# Editing a minibinder against DsrE

The target is sulfur reduction protein DsrE from Thermodesulfobacteriaceae.

Target sequence: MRFLILISSDNPEVVWNAFRISNLILDQGDQASVFLNGPSVAYQKIDSQRFPIRKLARDLVLKGGHLWA

Starting binder: EEIIIIPKGLSKEEQIEIISEITGVSEDIIEEAFEKKEVIIVLEYEEDEDGEPRLVIVVVVINDDGTYELVIAIYIN

This is the structural model for those sequences.
């Protein structure tokens, strides 16, 4: 199955959960693409220990996911 | 915690417009997802009627027959 995850928010919890869901999809053997819309293009700036967004985005790409804007 | 199903019977163009309005994403991107037969997942952060924040997951499923099912799931923390 192919999934498109749309992120339009710069809220760290939203972005973090979106990447968590995307990684879960890839772990199940499905295809996942994450489209960064609007404020979310700055996702690397909202990364933190509580919300490890950069790690999850890196894991996504390493697992064969697609990250674009 | 409920799944809210948006009315069926809408045209492809009407579904694209609704999904674009809900997500804030341009119709061109939504239309491309339709062409690729992708399942669309959107996460939103909003406040309930008491002002408490909650995470909302919006799922749009594209069927093989070209019909769409818009499912809104409210996730309450």
């Amino acid at each position: 199955m192919r999934f498109l995850i749309l992120i339009s928010s710069d809220n760290p919890e939203v972005v973090w959960n979106a990447f968590r869901i995307s990684n879960l999809i890839l772990d199940q053997g499905d295809q996942a693409s994450v489209f960064l819309n609007g404020p979310s293009v700055a996702y690397q700036k909202i990364d933190s220990q509580r919300f490890p967004i950069r790690k999850l985005a890196r894991d996504l790409v390493l697992k064969g996911g697609h990250l674009w804007a | 915690e409920e799944i809210i199903i948006i009315p069926k019977g809408l045209s492809k163009e009407e579904q694209i417009e609704i999904i674009s309005e809900i997500t804030g994403v341009s119709e061109d991107i939504i239309e491309e997802a339709f062409e690729k037969k992708e399942v669309i997942i959107v996460l939103e952060y909003e406040e309930d009627e008491d002002g408490e924040p909650r995470l909302v997951i919006v799922v749009v499923v594209i069927n093989d027959d070209g019909t769409y099912e818009l499912v809104i799931a409210i996730y309450i923390n």

Every structure and binding outcome here is computed rather than measured.

## The loop and strand along the target's N-terminus

Q: Would editing binder lysine 36 to histidine, lysine 37 to alanine and glutamate 44 to asparagine give a better binder?

A: Yes, a better one is predicted. Both lysines only graze target Arg2, whereas Ala37 nestles against target Arg2, Phe3 and Leu4, and His36 reaches target Trp68. These gains may outweigh hydrogen bonds lost by binder Thr23 and Gly24. This design becomes the template, the base for further edits.

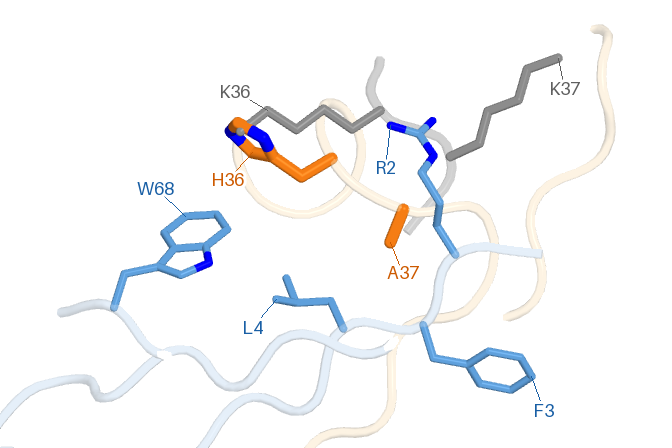
Lysine 37 to alanine and lysine 36 to histidine (old gray, new orange), beside target Arg2, Phe3, Leu4 and Trp68 (blue). These views use one predicted model apiece and draw its polar contacts as dashes; the text follows the consensus of the predictions, so the two can differ.

Q: Alanine 37 to glycine, glutamate 38 to aspartate and isoleucine 40 to valine: keep or toss?

A: Toss; predicted binding worsens. No reliable pose emerges, but shortening may cost Ala37 its packing and Glu38 its salt bridge to target Arg2.

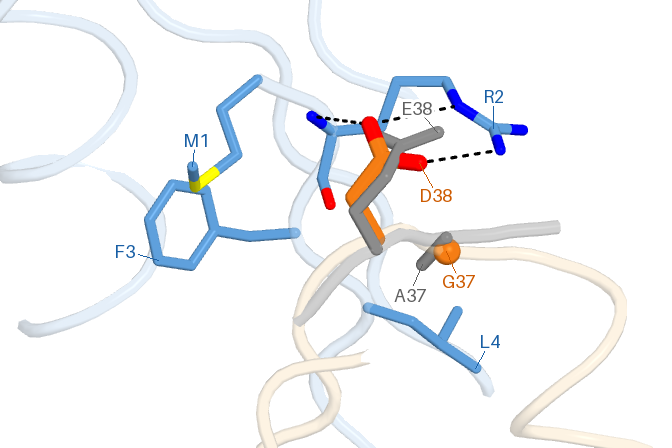
Glutamate 38 to aspartate and alanine 37 to glycine, beside target Met1 through Leu4.

Q: Is the effect of phenylalanine 34 to proline, valine 39 to isoleucine and valine 42 to isoleucine positive, negative or null?

A: Positive for predicted affinity, so all three enter the template. Both isoleucines keep the valines' partners, and Pro34 merely brushes target Arg2. The benefit may be indirect, as binder Ile29 and Ile41 settle against target Phe35 and Phe3, respectively.

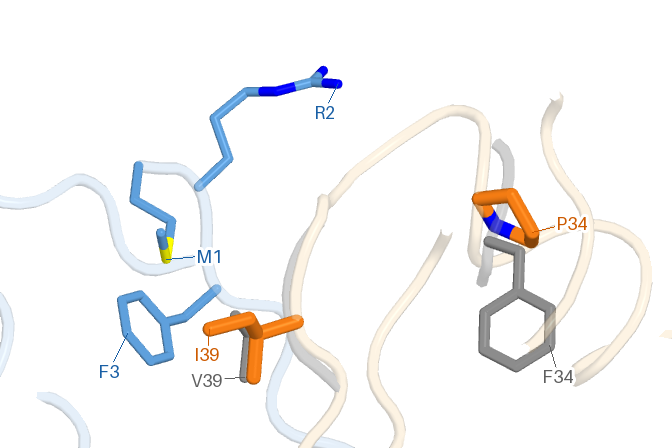
Valine 39 to isoleucine and phenylalanine 34 to proline, near target Met1, Arg2 and Phe3.

Q: Do proline 34 to aspartate and isoleucine 42 to arginine affect binding?

A: They seem to: modelled binding weakens greatly, and the pose is uncertain. Ile42 rests on target Leu6, probably a poor partner for a charge.

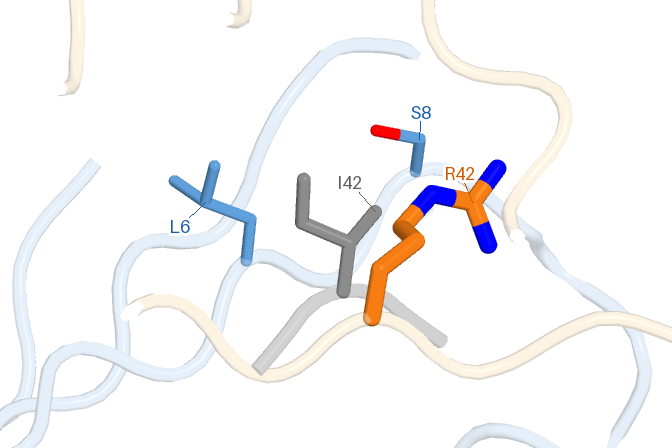
Isoleucine 42 to arginine, near target Leu6 and Ser8.

Q: With alanine 37 to glutamate and isoleucine 57 to proline, does the design bind more tightly than the template?

A: No; predicted binding is far weaker, with no dependable pose. Glutamate may crowd Ala37's niche, while proline, lacking a backbone NH, could disrupt the binder's third strand.

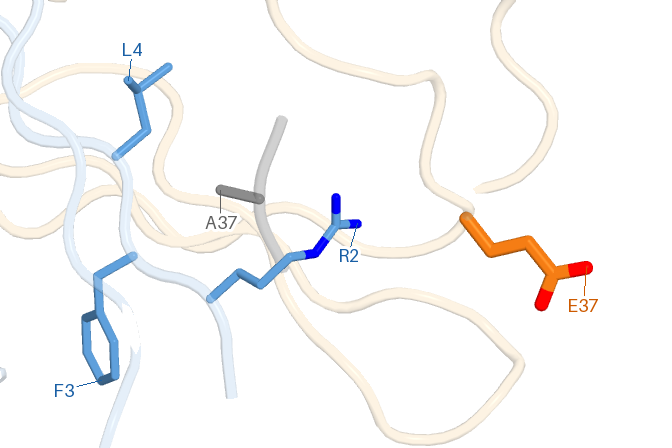
Alanine 37 to glutamate, overlaid on the template's pose beside target Arg2, Phe3 and Leu4.

## The pairing strand and its flanks

Q: Would tyrosine 45 to glutamate and glutamate 69 to alanine give a better binder?

A: Yes, by prediction, and the template takes both. Tyr45, on the second strand, lies against target Asn11 and Val14; Glu45 hydrogen-bonds to target Ser9 and Asn11. A carboxylate plausibly suits this polar loop, though Ala69 could contribute without any lasting target contact.

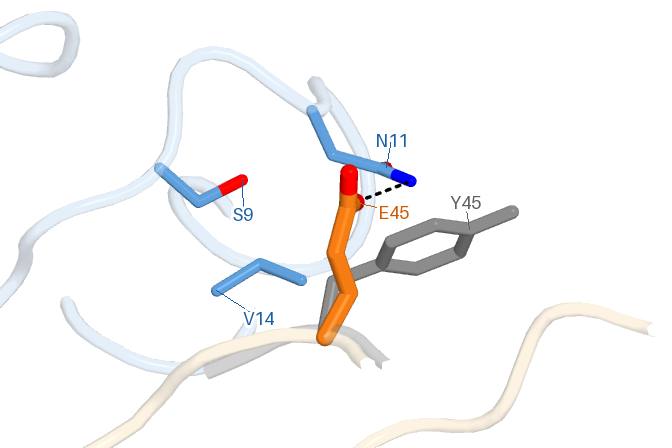
Tyrosine 45 to glutamate, beside target Ser9, Asn11 and Val14.

Q: Isoleucine 41 to valine and leucine 43 to tryptophan: keep or toss?

A: Toss; computed binding worsens. Tryptophan covers more of the target helix, adding Val14 and Ile21, but Val41 loses target Phe3 and binder Glu45 loses its bond to target Ser9. The extra coverage apparently cannot compensate.

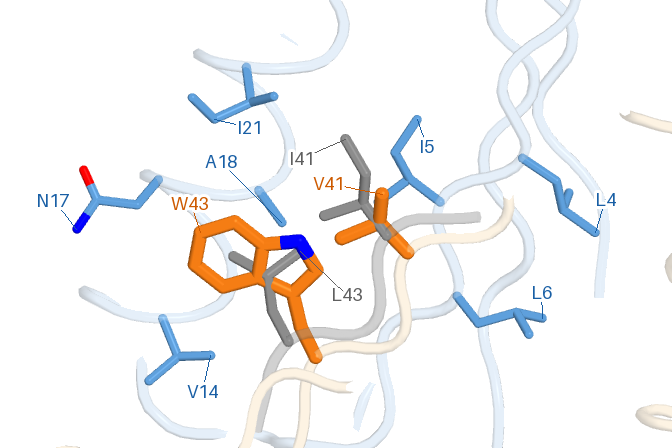
Leucine 43 to tryptophan and isoleucine 41 to valine, near target Leu6, Val14, Asn17 and Ile21.

Q: Is the effect of valine 25 to alanine, isoleucine 40 to leucine and glutamate 45 to lysine positive, negative or null?

A: Negative for predicted affinity. Lys45 trades hydrogen bonds with target Ser9 and Asn11 for a salt bridge to target Glu13, perhaps a poor exchange. Position 40 shifts from target Leu6 to Leu4, and Ala25 scarcely reaches the target.

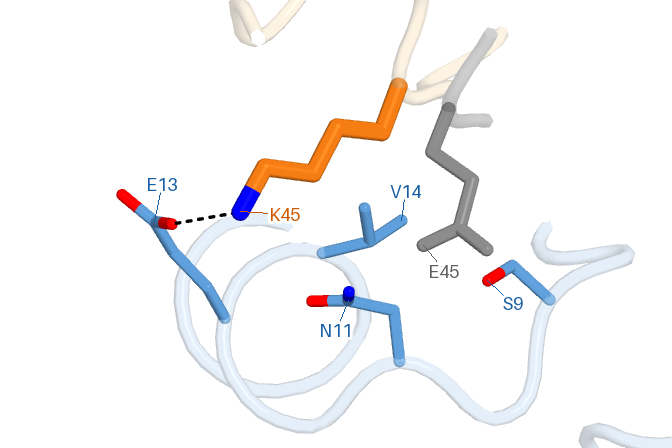
Glutamate 45 to lysine, beside target Ser9, Asn11, Glu13 and Val14.

Q: Do isoleucine 29 to tyrosine, isoleucine 40 to tyrosine and leucine 43 to valine affect binding?

A: Apparently: predicted binding weakens sharply, leaving no trustworthy pose. Tyrosines may be too bulky where the isoleucines meet target Phe35 and Leu6, and valine may fall short of target Asn17 and Ala18.

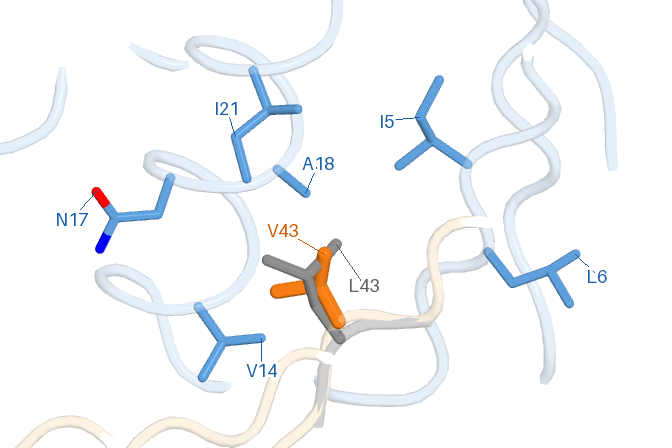
Leucine 43 to valine, near target Leu6, Asn17 and Ala18.

Q: With valine 25 to leucine and isoleucine 39 to valine, does the design bind more tightly than the template?

A: Yes, it is predicted to, and both edits carry forward. The longer Leu25 reaches from its loop to rest on target Leu6 and Asn37, which valine only skims. Position 39 keeps its contacts, making leucine the likelier, though unproven, contributor.

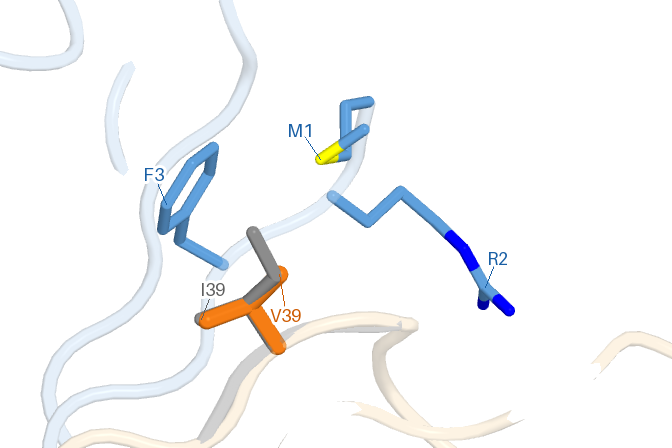
Isoleucine 39 to valine, beside target Met1, Arg2 and Phe3.

## The faces of the target's sheet and the adjoining helix

Q: Would isoleucine 29 to glutamate and isoleucine 41 to alanine give a better binder?

A: No, a far worse one is expected, and its placement is unreliable. Glutamate would offer target Phe35 a charge instead of a nonpolar partner, while alanine strips bulk from the pairing strand.

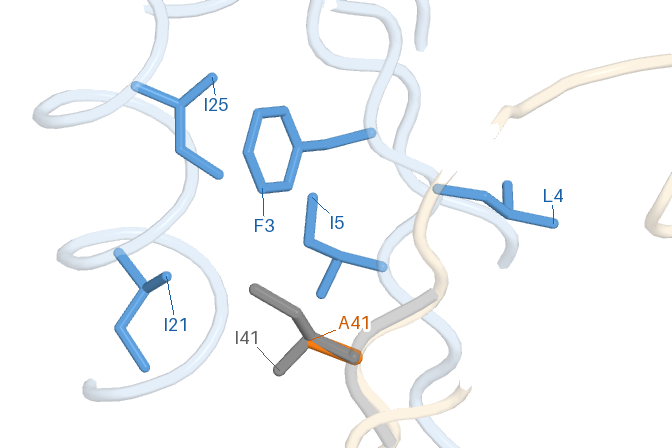
Isoleucine 41 to alanine, near target Phe3, Ile5 and Ile21.

Q: Isoleucine 42 to arginine and leucine 55 to glutamate: keep or toss?

A: Toss; predicted binding worsens greatly. The two positions keep their packing and add hydrogen bonds to target Ser8 and Asn17, respectively. But Glu55 approaches the like-charged target Glu13, and holding charges against target Leu6 and Val14 probably costs more than those bonds repay.

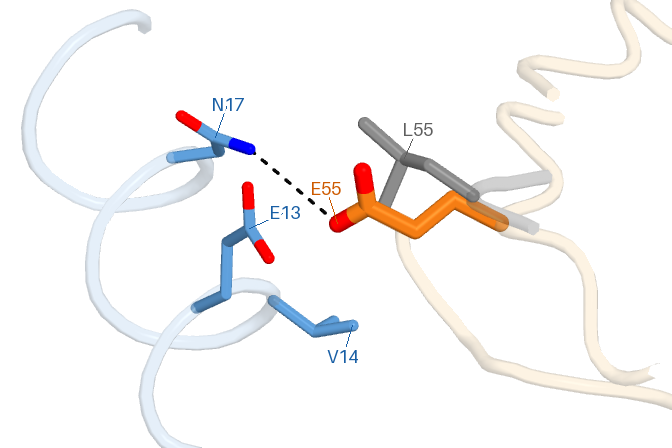
Leucine 55 to glutamate, beside target Glu13, Val14 and Asn17.

Q: Is the effect of histidine 36 to glutamate, alanine 37 to tyrosine and isoleucine 40 to valine positive, negative or null?

A: Negative for computed affinity. All three keep their contacts, with Tyr37 adding target Ser33 and Val40 adding target Leu4. Binder Glu45 leaves target Val14, but the contacts offer no clear explanation.

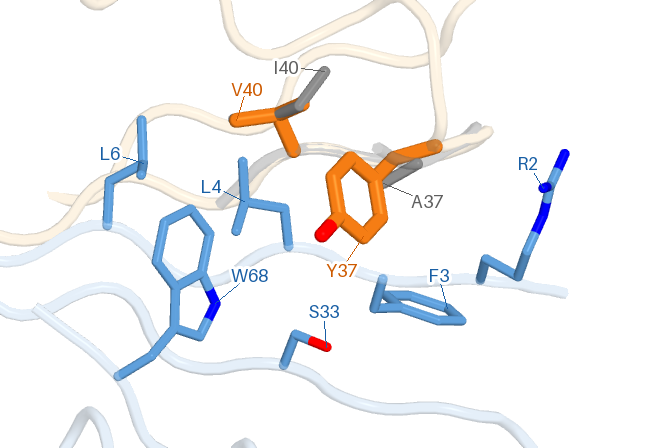
Alanine 37 to tyrosine and isoleucine 40 to valine, near target Arg2, Leu4, Leu6 and Ser33.

Q: Do leucine 25 to lysine, valine 39 to isoleucine and isoleucine 42 to alanine affect binding?

A: They seem to: modelled binding weakens. Lys25 gains a hydrogen bond to target Ser8 but loses target Asn37, while position 39 keeps its partners. Ala42 hardly reaches target Leu6, so thinner nonpolar packing may be responsible.

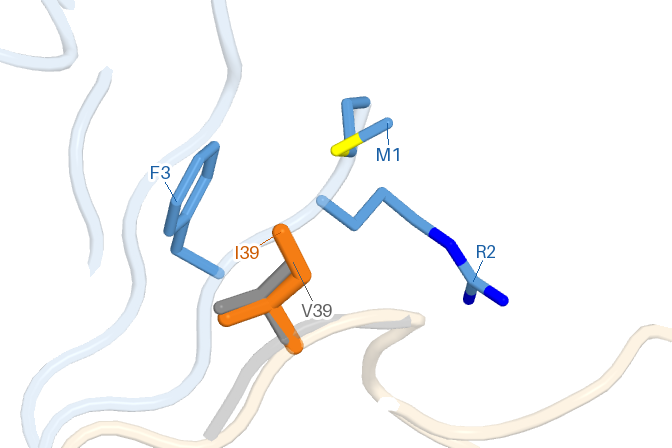
Valine 39 to isoleucine, beside target Met1, Arg2 and Phe3.

Q: With alanine 37 to valine and isoleucine 41 to methionine, does the design bind more tightly than the template?

A: No; predicted binding is much weaker. Met41 reaches target Phe3 and Ile21, but Val37 loses that phenylalanine. Binder Leu25, Leu43 and Glu45 also shed packing, suggesting that the edits disturb the wider fit.

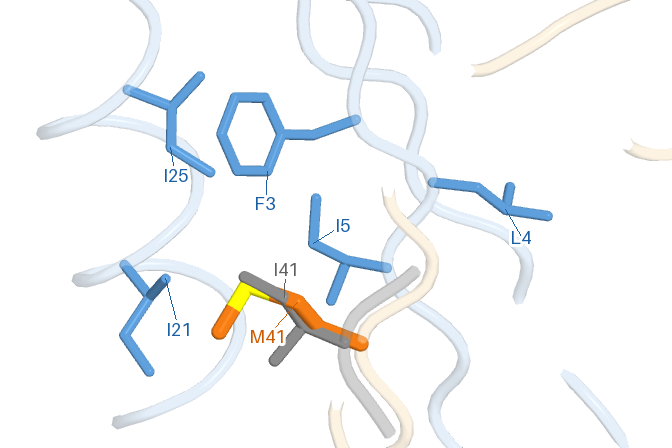
Isoleucine 41 to methionine, near target Phe3, Ile5 and Ile21.

Q: Would isoleucine 41 to valine and leucine 43 to alanine give a better binder?

A: No, a far worse one is predicted. Backbone pairing survives and Val41 picks up target Ile5, but Ala43 loses target Ile7 and Asn17, retaining Ala18. Pairing apparently needs side-chain support.

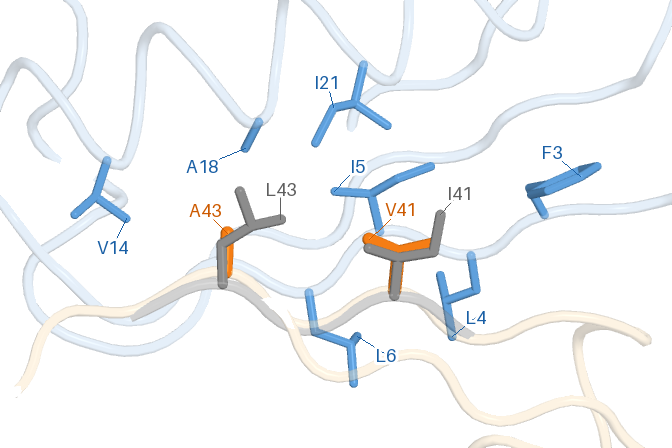
Leucine 43 to alanine and isoleucine 41 to valine, near target Ile5, Leu6 and Ala18.

Q: Glutamate 35 to valine, alanine 37 to aspartate and glutamate 45 to isoleucine: keep or toss?

A: Toss; computed binding worsens sharply, and the pose is unresolved. Aspartate may fit poorly against target Phe3 and Leu4, and isoleucine's side chain cannot hydrogen-bond to target Ser9.

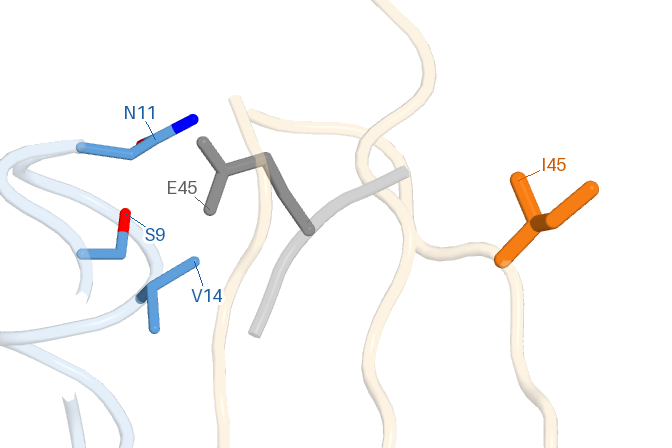
Glutamate 45 to isoleucine, overlaid on the template's pose beside target Ser9, Asn11 and Val14.

Q: In the binder's second helix, is the effect of isoleucine 29 to valine, alanine 33 to arginine and histidine 36 to serine positive, negative or null?

A: Negative for predicted affinity. Val29 adds target Asn37, and Ser36 preserves the backbone bond to target Arg2. Arg33 presses on target Leu4 and Leu6, which alanine only brushes, perhaps explaining why binder Ala37 loses target Arg2 and Phe3.

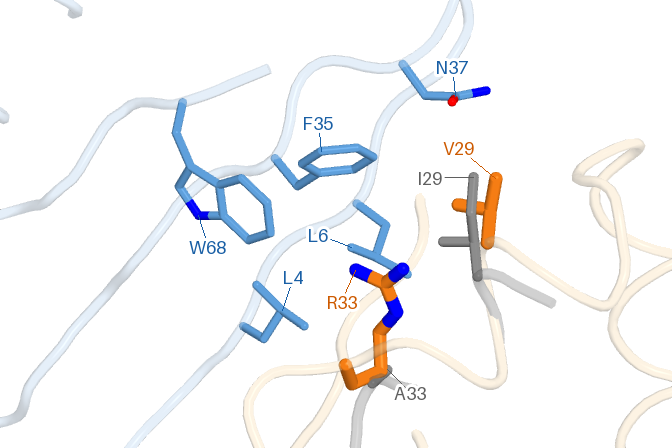
Isoleucine 29 to valine and alanine 33 to arginine, near target Leu4, Leu6, Phe35 and Asn37.

## The whole interface

The best design is the last template, predicted to bind far better than the start. It carries the new residues Leu25, Pro34, His36, Ala37, Ile42, Asn44, Glu45 and Ala69.

Final binder: EEIIIIPKGLSKEEQIEIISEITGLSEDIIEEAPEHAEVIIILNEEEDEDGEPRLVIVVVVINDDGTYALVIAIYIN

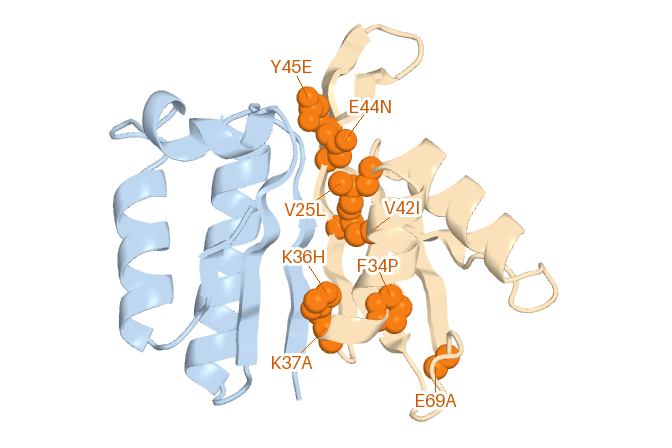
The final complex, with the target pale blue, the binder pale orange and side chains that differ from the start as orange spheres.

The predictions favor a binder strand whose backbone, through Val39, Ile41 and Leu43, pairs with target Arg2, Leu4 and Leu6. Side-chain preferences are inferences, since no edit appears alone. In the preceding loop, the favored residues are a small Ala37 and a Glu38 that forms a salt bridge with target Arg2.

Medium-sized aliphatic side chains carry the modelled packing: binder Leu25, Ile40 and Ile42 on target Leu6, Ile29 on target Phe35, and Leu43 and Leu55 against the target helix. Position 39 accepts valine or isoleucine, position 41 fares best as isoleucine, and position 45 as glutamate beside target Ser9 and Asn11.

The predictions disfavor designs that put charges on the nonpolar contacts, insert proline into a strand, or replace Ala37, Ile40, Ile41 or Leu43, even when the replacement touches more of the target.